User: The target is a CENP-V/GFA domain-containing protein from Gammaproteobacteria: MATYTASCMCESVSVEVEGDPVGMGICHCKVCRAWSASPVNGFALWPRDKMTIAKGEDQIESYTSSEDNQRAWCKQCGGHLYHIAGPLGMVDVYPSLIEDLEFKPGLHVNYENTIMPMKDGLPKFKDFPSDFGGSGETLPE

The starting binder is a nanobody: QVQLQESGGGLVQAGGSLRLSCAASGSVSDKKVMTWYRQAPGKQREWVATMLANGKVLYASSVEGRFTLSRDNAKNTVYLQMNSLKPEDTAVYYCNLYQVSGSYWGQGTQVTVSS

The predicted pose of the binder on its target:
Amino acid sequence: MATYTASCMCESVSVEVEGDPVGMGICHCKVCRAWSASPVNGFALWPRDKMTIAKGEDQIESYTSSEDNQRAWCKQCGGHLYHIAGPLGMVDVYPSLIEDLEFKPGLHVNYENTIMPMKDGLPKFKDFPSDFGGSGETLPE
Amino acid sequence: QVQLQESGGGLVQAGGSLRLSCAASGSVSDKKVMTWYRQAPGKQREWVATMLANGKVLYASSVEGRFTLSRDNAKNTVYLQMNSLKPEDTAVYYCNLYQVSGSYWGQGTQVTVSS
Repeated sequence: MATYTASCMCESVSVEVEGDPVGMGICHCKVCRAWSASPVNGFALWPRDKMTIAKGEDQIESYTSSEDNQRAWCKQCGGHLYHIAGPLGMVDVYPSLIEDLEFKPGLHVNYENTIMPMKDGLPKFKDFPSDFGGSGETLPE
Repeated sequence: QVQLQESGGGLVQAGGSLRLSCAASGSVSDKKVMTWYRQAPGKQREWVATMLANGKVLYASSVEGRFTLSRDNAKNTVYLQMNSLKPEDTAVYYCNLYQVSGSYWGQGTQVTVSS
């Protein structure tokens, strides 16, 4: 199985994920925008136990919001590393940090909150796909 | 609102089997994700298995091959069949249901595996 590595800017923390992600996409929700300070958040999801801390575990800080979502960063440089989506049993290891993973998003989620519409031909889910507990409703580009 | 009721926990010898149930009631969507977690005393909550709305199941490596997650959609119930149990499987097992309206947790059921 392929193994991918993500590191923070200062390289004090590294995490590894085993195998290919189960999905990739772009999130437009208010929480992801506030967290990333970005108009969108690119994500890649793995089952939660496929991620391991390779380096710098004692340098990781995290914040757990309602719904058991945990977001983690390096306390030295502030670099964001991963988001544990507890209710789904999955982890988002940010694909922008993974050099050898081709980022090929297949969909947009939480598009009802978009501040940057994208006409890329991908499905634009109002919330998220029904397979992951969403309504499955799509919106125009 | 959604309520979850776990059942089926108990005391079992190593190598034995148990079947846990998580029954959901209330405003349950047919587009829901149901997940089992477990928590041993003094440890963080550990993911066990997730059933996606389309029926696909993902398992933690520590339980794959020993645990099987199945469902009865008519009863809004998932079942966790636990075989070849080990003392390390001792924990309170929690069920989560995730849908557009939110995330809902049960109160947990105790599983104790004696050596």

How does it sit?

Expert: Numbering runs sequentially along each chain. The nanobody's Thr35, Tyr37 and Thr50 hydrogen-bond to the backbone of a helical patch, target Gly86 to Leu88. Its framework Trp47 lies against target Pro47 to Asp49, while all three CDRs reach a target loop spanning Asp127 to Ser135. The structures are computed, and every effect on binding is a model's judgment of the interface, not a measurement.

User: What happens with asparagine in place of Lys31 and serine in place of Asn54?

Expert: Lys31 in CDR1 rests on target Ser130, and Asn54 in CDR2 hydrogen-bonds to target Asp131. Predicted binding is stronger, so this becomes the parent sequence. Asn31 adds a hydrogen bond to the target's Gly134 backbone, Ser54 holds Asp131 through both side chain and backbone, and binder Ala53 gains a bond there too. Short polar groups may fit this loop better, though neither change is tested alone.

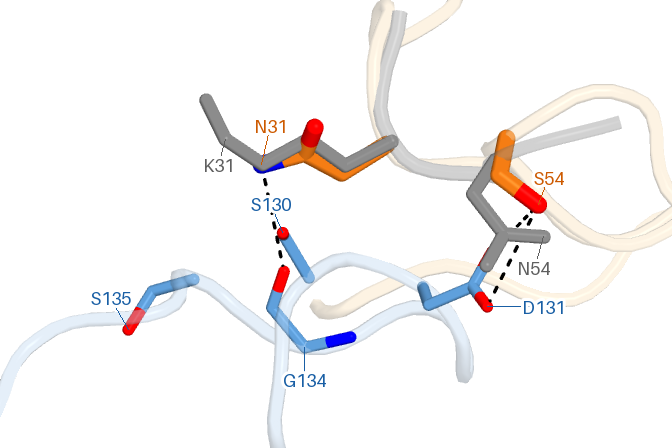
Asparagine at 31 and serine at 54 near Ser130, Asp131 and Gly134, with old side chains gray, new ones orange and target residues blue. The close-ups each come from a single predicted structure, whose polar contacts are dashed; the text counts only contacts that most of the models share.

User: And histidine in place of Leu52?

Expert: This CDR2 leucine lies against target Asp131 and Phe132. The predicted effect is positive, and the change is kept. Histidine retains both contacts and hydrogen-bonds to the target's Leu88 backbone, while binder Thr50 loses its bond there. Binder Tyr37 also gains a bond to target Asp68, so the benefit may come from the interface resettling.

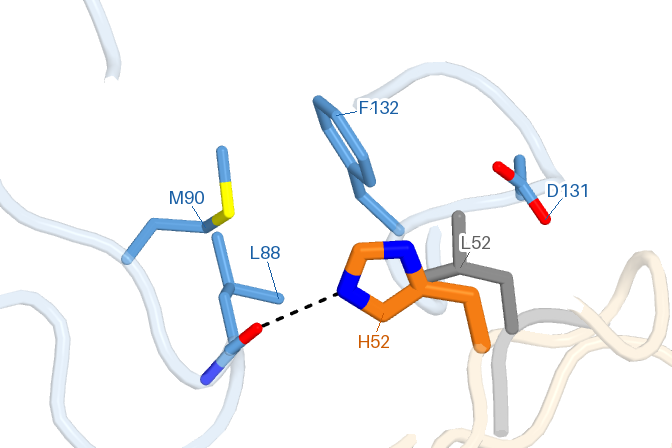
Histidine at 52 beside target Leu88, Asp131 and Phe132.

User: What about glutamate in place of Ser54, with serine in place of Tyr98?

Expert: Ser54 bonds to target Asp131, and Tyr98 in CDR3 covers target Pro87, Leu88 and Phe128. The variant is predicted to bind far more weakly and is dropped. With no reliable pose, I can only suggest that glutamate repels Asp131, that serine leaves a hydrophobic patch bare, or both.

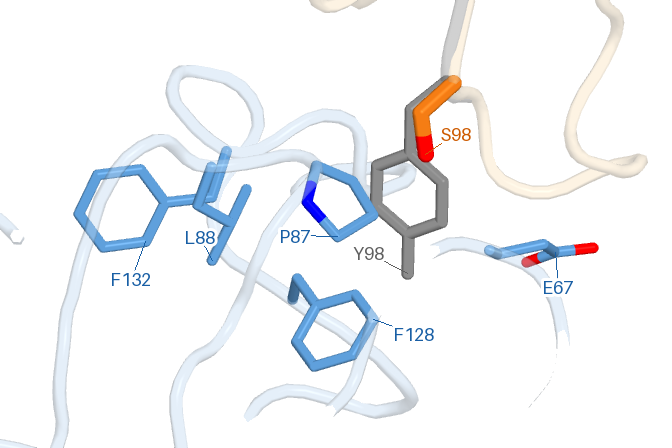
Serine at 98, laid onto the parent's pose, near target Pro87, Leu88 and Phe128.

User: Suppose the only change is leucine in place of Tyr98.

Expert: That removes the ring from the same three target residues. It is predicted to be neutral, and the parent sequence stays. Leucine only grazes target Pro87 and Leu88, but binder Val33 and Thr50 gain contacts with that patch, perhaps compensating.

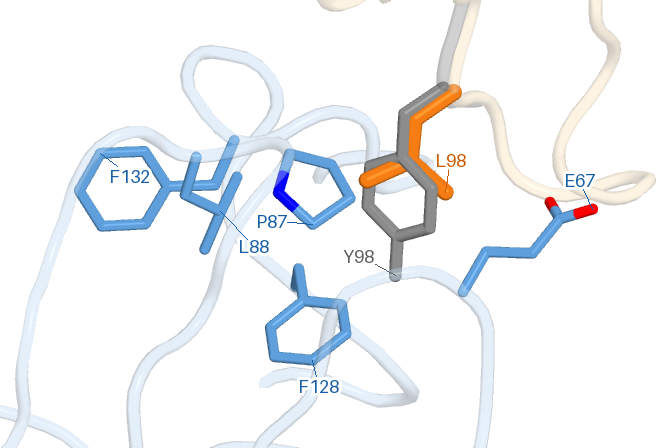
Leucine at 98 near target Pro87, Leu88 and Phe132.

User: How about arginine in place of Ser54 and phenylalanine in place of Tyr98?

Expert: Again the starting points are serine's bonds to target Asp131 and tyrosine's cover over the Pro87 patch. Predicted binding is weaker, so neither is kept. Phenylalanine preserves the ring's contacts, whereas arginine loses the side-chain bond to Asp131 and forms no salt bridge. That makes position 54 the likelier cause.

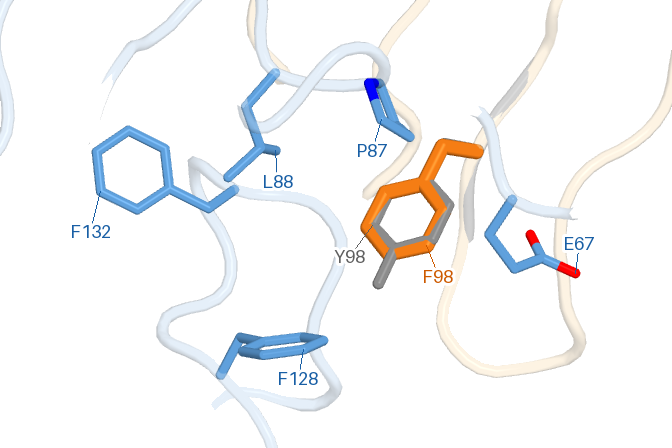
Phenylalanine at 98 beside target Pro87, Leu88 and Phe128.

User: What does the trial with tyrosine in place of Leu58 and leucine in place of Val100 show?

Expert: Leu58 in CDR2 touches target Pro47, Gly89 and Met90. Val100 in CDR3 bonds backbone to backbone with target Gly133 and touches Gly134 and Ser135. The pair is predicted to be beneficial, and both carry forward. Tyr58 lies on Pro47 and Met90, while Leu100 keeps the backbone bond and reaches target Asp127. An aromatic face plausibly suits proline and methionine, but this trial cannot divide the credit.

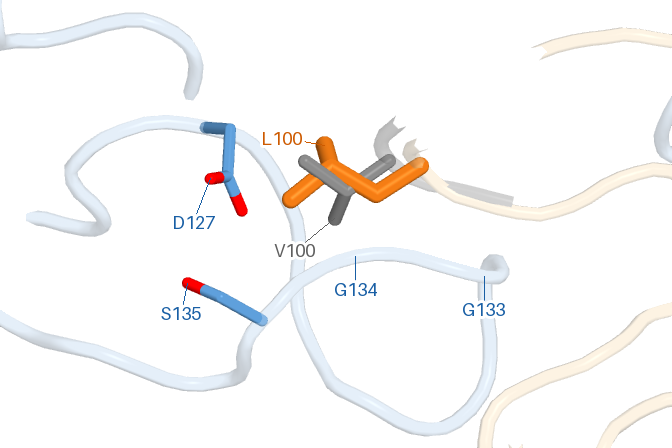
Leucine at 100 beside target Asp127 and Gly133.

User: And lysine in place of His52?

Expert: Histidine now bonds to the target's Leu88 backbone and touches Met90, Asp131 and Phe132. The predicted effect is negative, so histidine stays. Lysine forms a salt bridge with Asp131 but gives up Leu88 and Met90. The charge pair may not repay the cost of partly burying a charge.

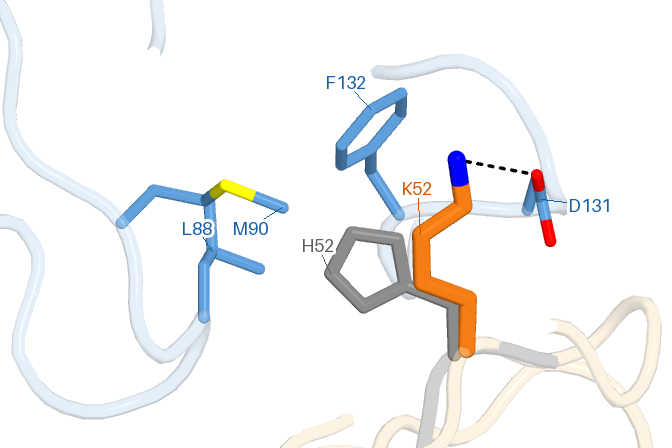
Lysine at 52 near target Leu88, Met90, Asp131 and Phe132.

User: What about tryptophan in place of Asn31 and arginine in place of Tyr59?

Expert: Asn31 hydrogen-bonds to target Ser130 and Gly134, while Tyr59 in CDR2 only brushes target Asp49. This is expected to be a weaker binder and is set aside. Tryptophan rests on Ser130 without either bond, and arginine stays peripheral. The lost bonds are a plausible cause, though not an isolated one.

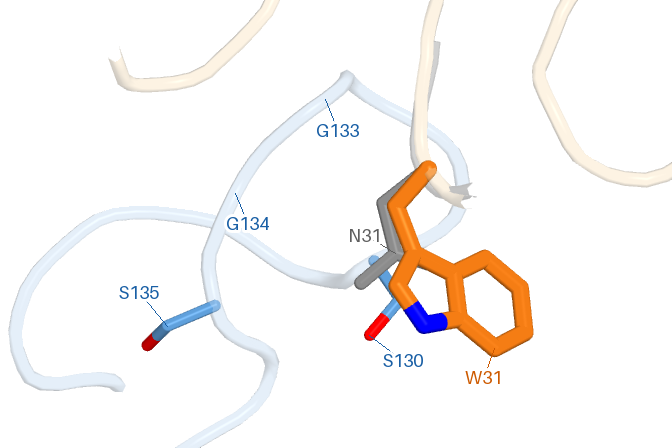
Tryptophan at 31 near target Ser130 and Gly134.

User: Does isoleucine in place of Leu100 matter?

Expert: Leucine touches target Asp127 and shares a backbone bond with Gly133. Predicted binding is about the same, and leucine remains. Isoleucine makes both contacts, so branching seems unimportant here.

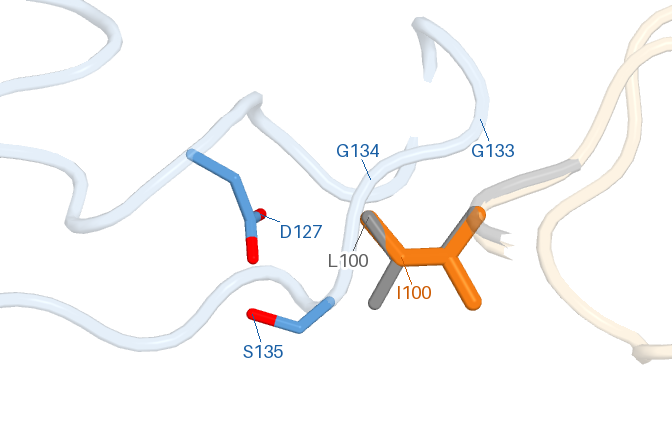
Isoleucine at 100 beside target Asp127 and Gly133.

User: How about isoleucine in place of Thr35 and alanine in place of Tyr98?

Expert: In this parent, Thr35 in CDR1 skims target Pro87 and Tyr98 sits against it. Predicted binding is much weaker, and both are discarded. Isoleucine reaches Pro87, but alanine makes no lasting contact, and binder Val33 loses target Leu88. Alanine may be too small, or isoleucine may fit poorly where a polar group sat.

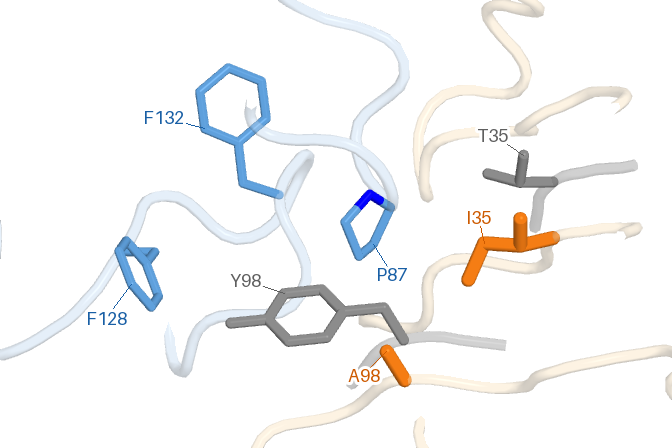
Alanine at 98 and isoleucine at 35 near target Pro87 and Phe132.

User: And asparagine in place of Ser54, with aspartate in place of Leu100?

Expert: Ser54 has two bonds to target Asp131, and Leu100 contacts target Asp127 and Gly133. The pair is predicted to be strongly deleterious and is not kept. Asparagine retains only one bond, and binder His52 and Ala53 each lose a contact with Asp131. Aspartate keeps the Gly133 bond but leaves Asp127, possibly through charge repulsion.

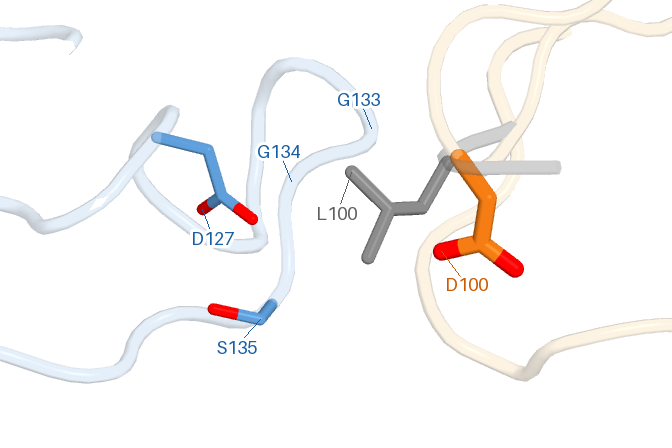
Aspartate at 100 near target Asp127 and Gly133.

User: What happens with histidine in place of Ala53 and leucine in place of Tyr98?

Expert: Ala53 in CDR2 nestles against target Asp131, bonding to it twice through its backbone, and Tyr98 touches target Pro87. The predicted effect is strongly negative, so the parent stands. No dependable pose emerges. Since Leu98 is neutral in an earlier parent, crowding by histidine is the likelier explanation.

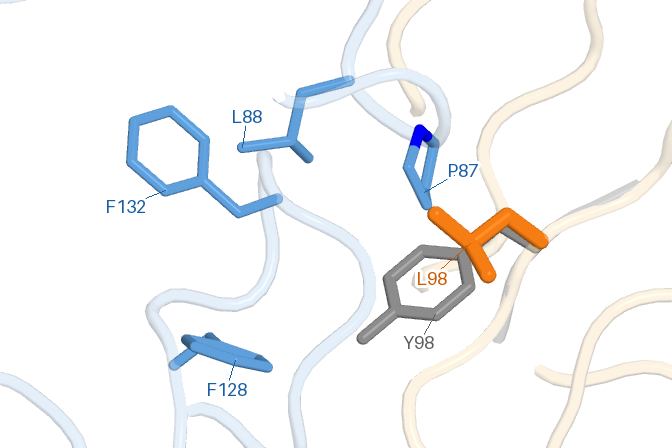
Leucine at 98, laid onto the parent's pose, near target Pro87 and Leu88.

User: What about asparagine in place of Ser54 and phenylalanine in place of Tyr58?

Expert: Serine grips target Asp131, and tyrosine covers target Pro47 and Met90. The variant is predicted to bind more weakly and is dropped. Phenylalanine keeps both contacts and adds target Val22, while the same Asp131 contacts vanish as in the other Asn54 variant. That points toward asparagine, although the missing hydroxyl at 58 could contribute.

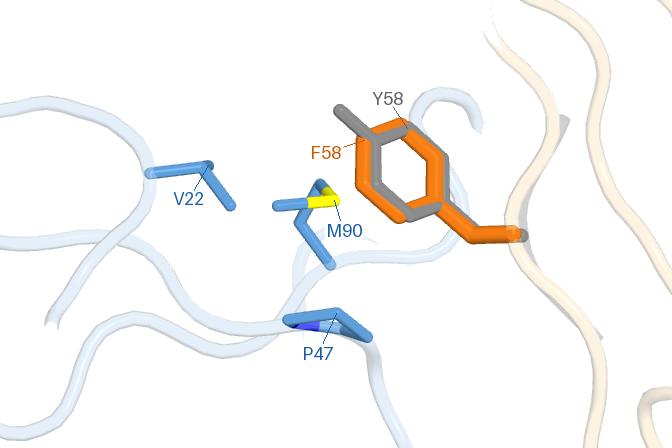
Phenylalanine at 58 beside target Val22, Pro47 and Met90.

User: And leucine in place of both His52 and Tyr98?

Expert: His52 contacts target Leu88, Met90, Asp131 and Phe132, and Tyr98 touches target Pro87. This is expected to be a stronger binder, and it becomes the parent sequence. Leu52 lies on Asp131 and Phe132, Leu98 covers Pro87 and Leu88, and binder Thr35 gains a bond to the Pro87 backbone. Earlier, histidine outperforms leucine at 52 and Leu98 alone is neutral, so the benefit probably depends on the combination or the surrounding changes.

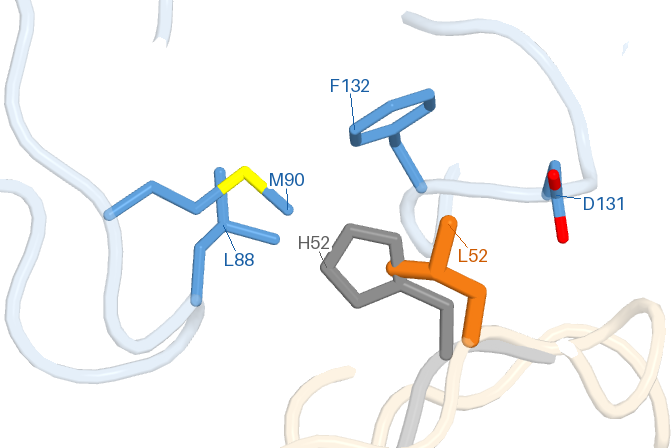
Leucine at 52 near target Leu88, Asp131 and Phe132.

User: What about valine in place of Leu100?

Expert: Leucine still touches target Asp127 and bonds to Gly133. The change is predicted to be neutral, so leucine stays. Valine keeps only the backbone bond, suggesting that the Asp127 contact adds little and that Tyr58 supplies more of their earlier joint gain.

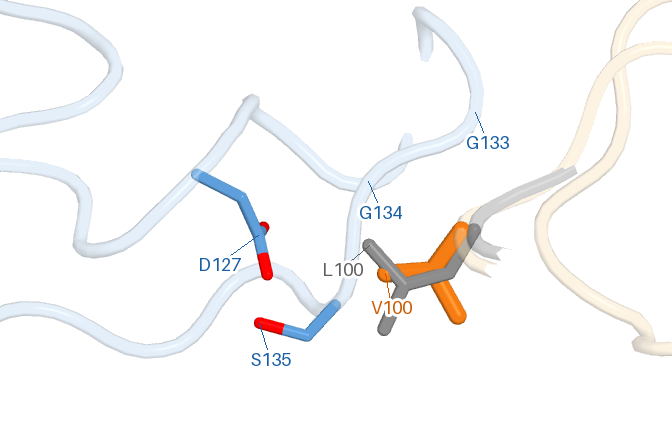
Valine at 100 near target Asp127 and Gly133.

User: And glycine in place of both Tyr58 and Ser103?

Expert: Tyr58 covers target Val22, Pro47 and Met90, and Ser103 in CDR3 touches target Pro87. Predicted binding is far weaker, and neither is kept. Both glycines lose steady contact, binder Trp47 loses target Pro47 and Asp49, and binder Thr50 loses its bond to target Leu88. Lost packing and a looser backbone could both contribute.

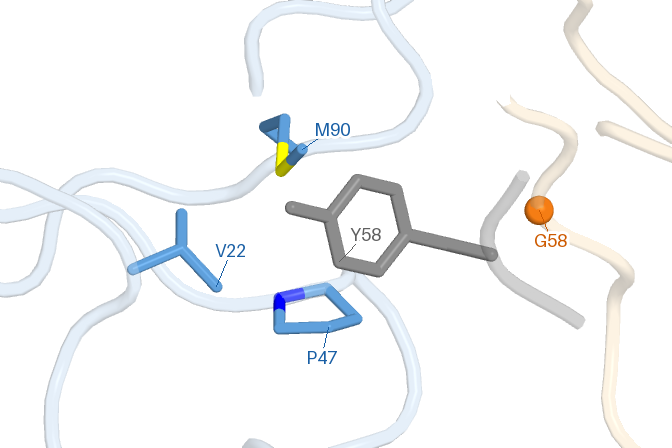
Glycine at 58 near target Val22, Pro47 and Met90.

User: Which design is best overall?

Expert: The one with leucine at both 52 and 98, which is predicted to bind far more tightly than the start: QVQLQESGGGLVQAGGSLRLSCAASGSVSDNKVMTWYRQAPGKQREWVATMLASGKVYYASSVEGRFTLSRDNAKNTVYLQMNSLKPEDTAVYYCNLLQLSGSYWGQGTQVTVSS

It differs from the start by Asn31, Ser54, Tyr58, Leu98 and Leu100, and its modelled interface is confident.

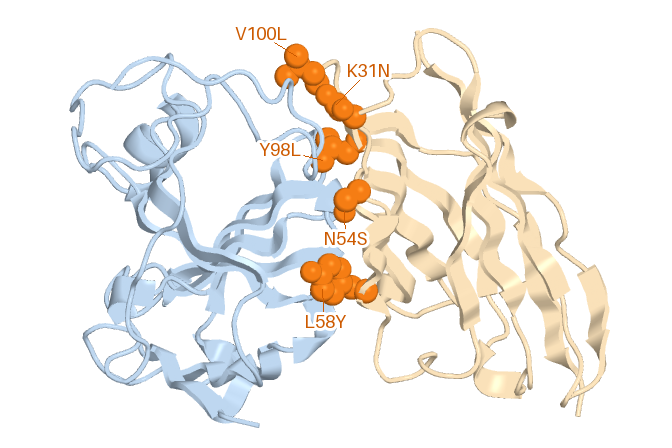
The final complex, with the target pale blue, the binder pale orange and side chains that differ from the start as orange spheres.

User: So what does this target want from a binder?

Expert: The predictions favor small residues, Ala53 and Ser54, against target Asp131, and a polar Asn31 near target Ser130 and Gly134. They favor an aromatic ring at binder position 58 over target Pro47 and Met90, and leucine or tyrosine at 98 over target Pro87. Binder position 52 takes leucine or histidine depending on context, and 100 accepts valine, leucine or isoleucine, each keeping the backbone bond to target Gly133. The binder's Thr35, Tyr37, Thr50, Trp47 and Ser61 complete the modelled interface, though most are never varied.

The predictions disfavor lysine at 52 and, on evidence from paired changes, bulk at 31, 53 or 54, aspartate at 100, and very small residues at 58 or 98.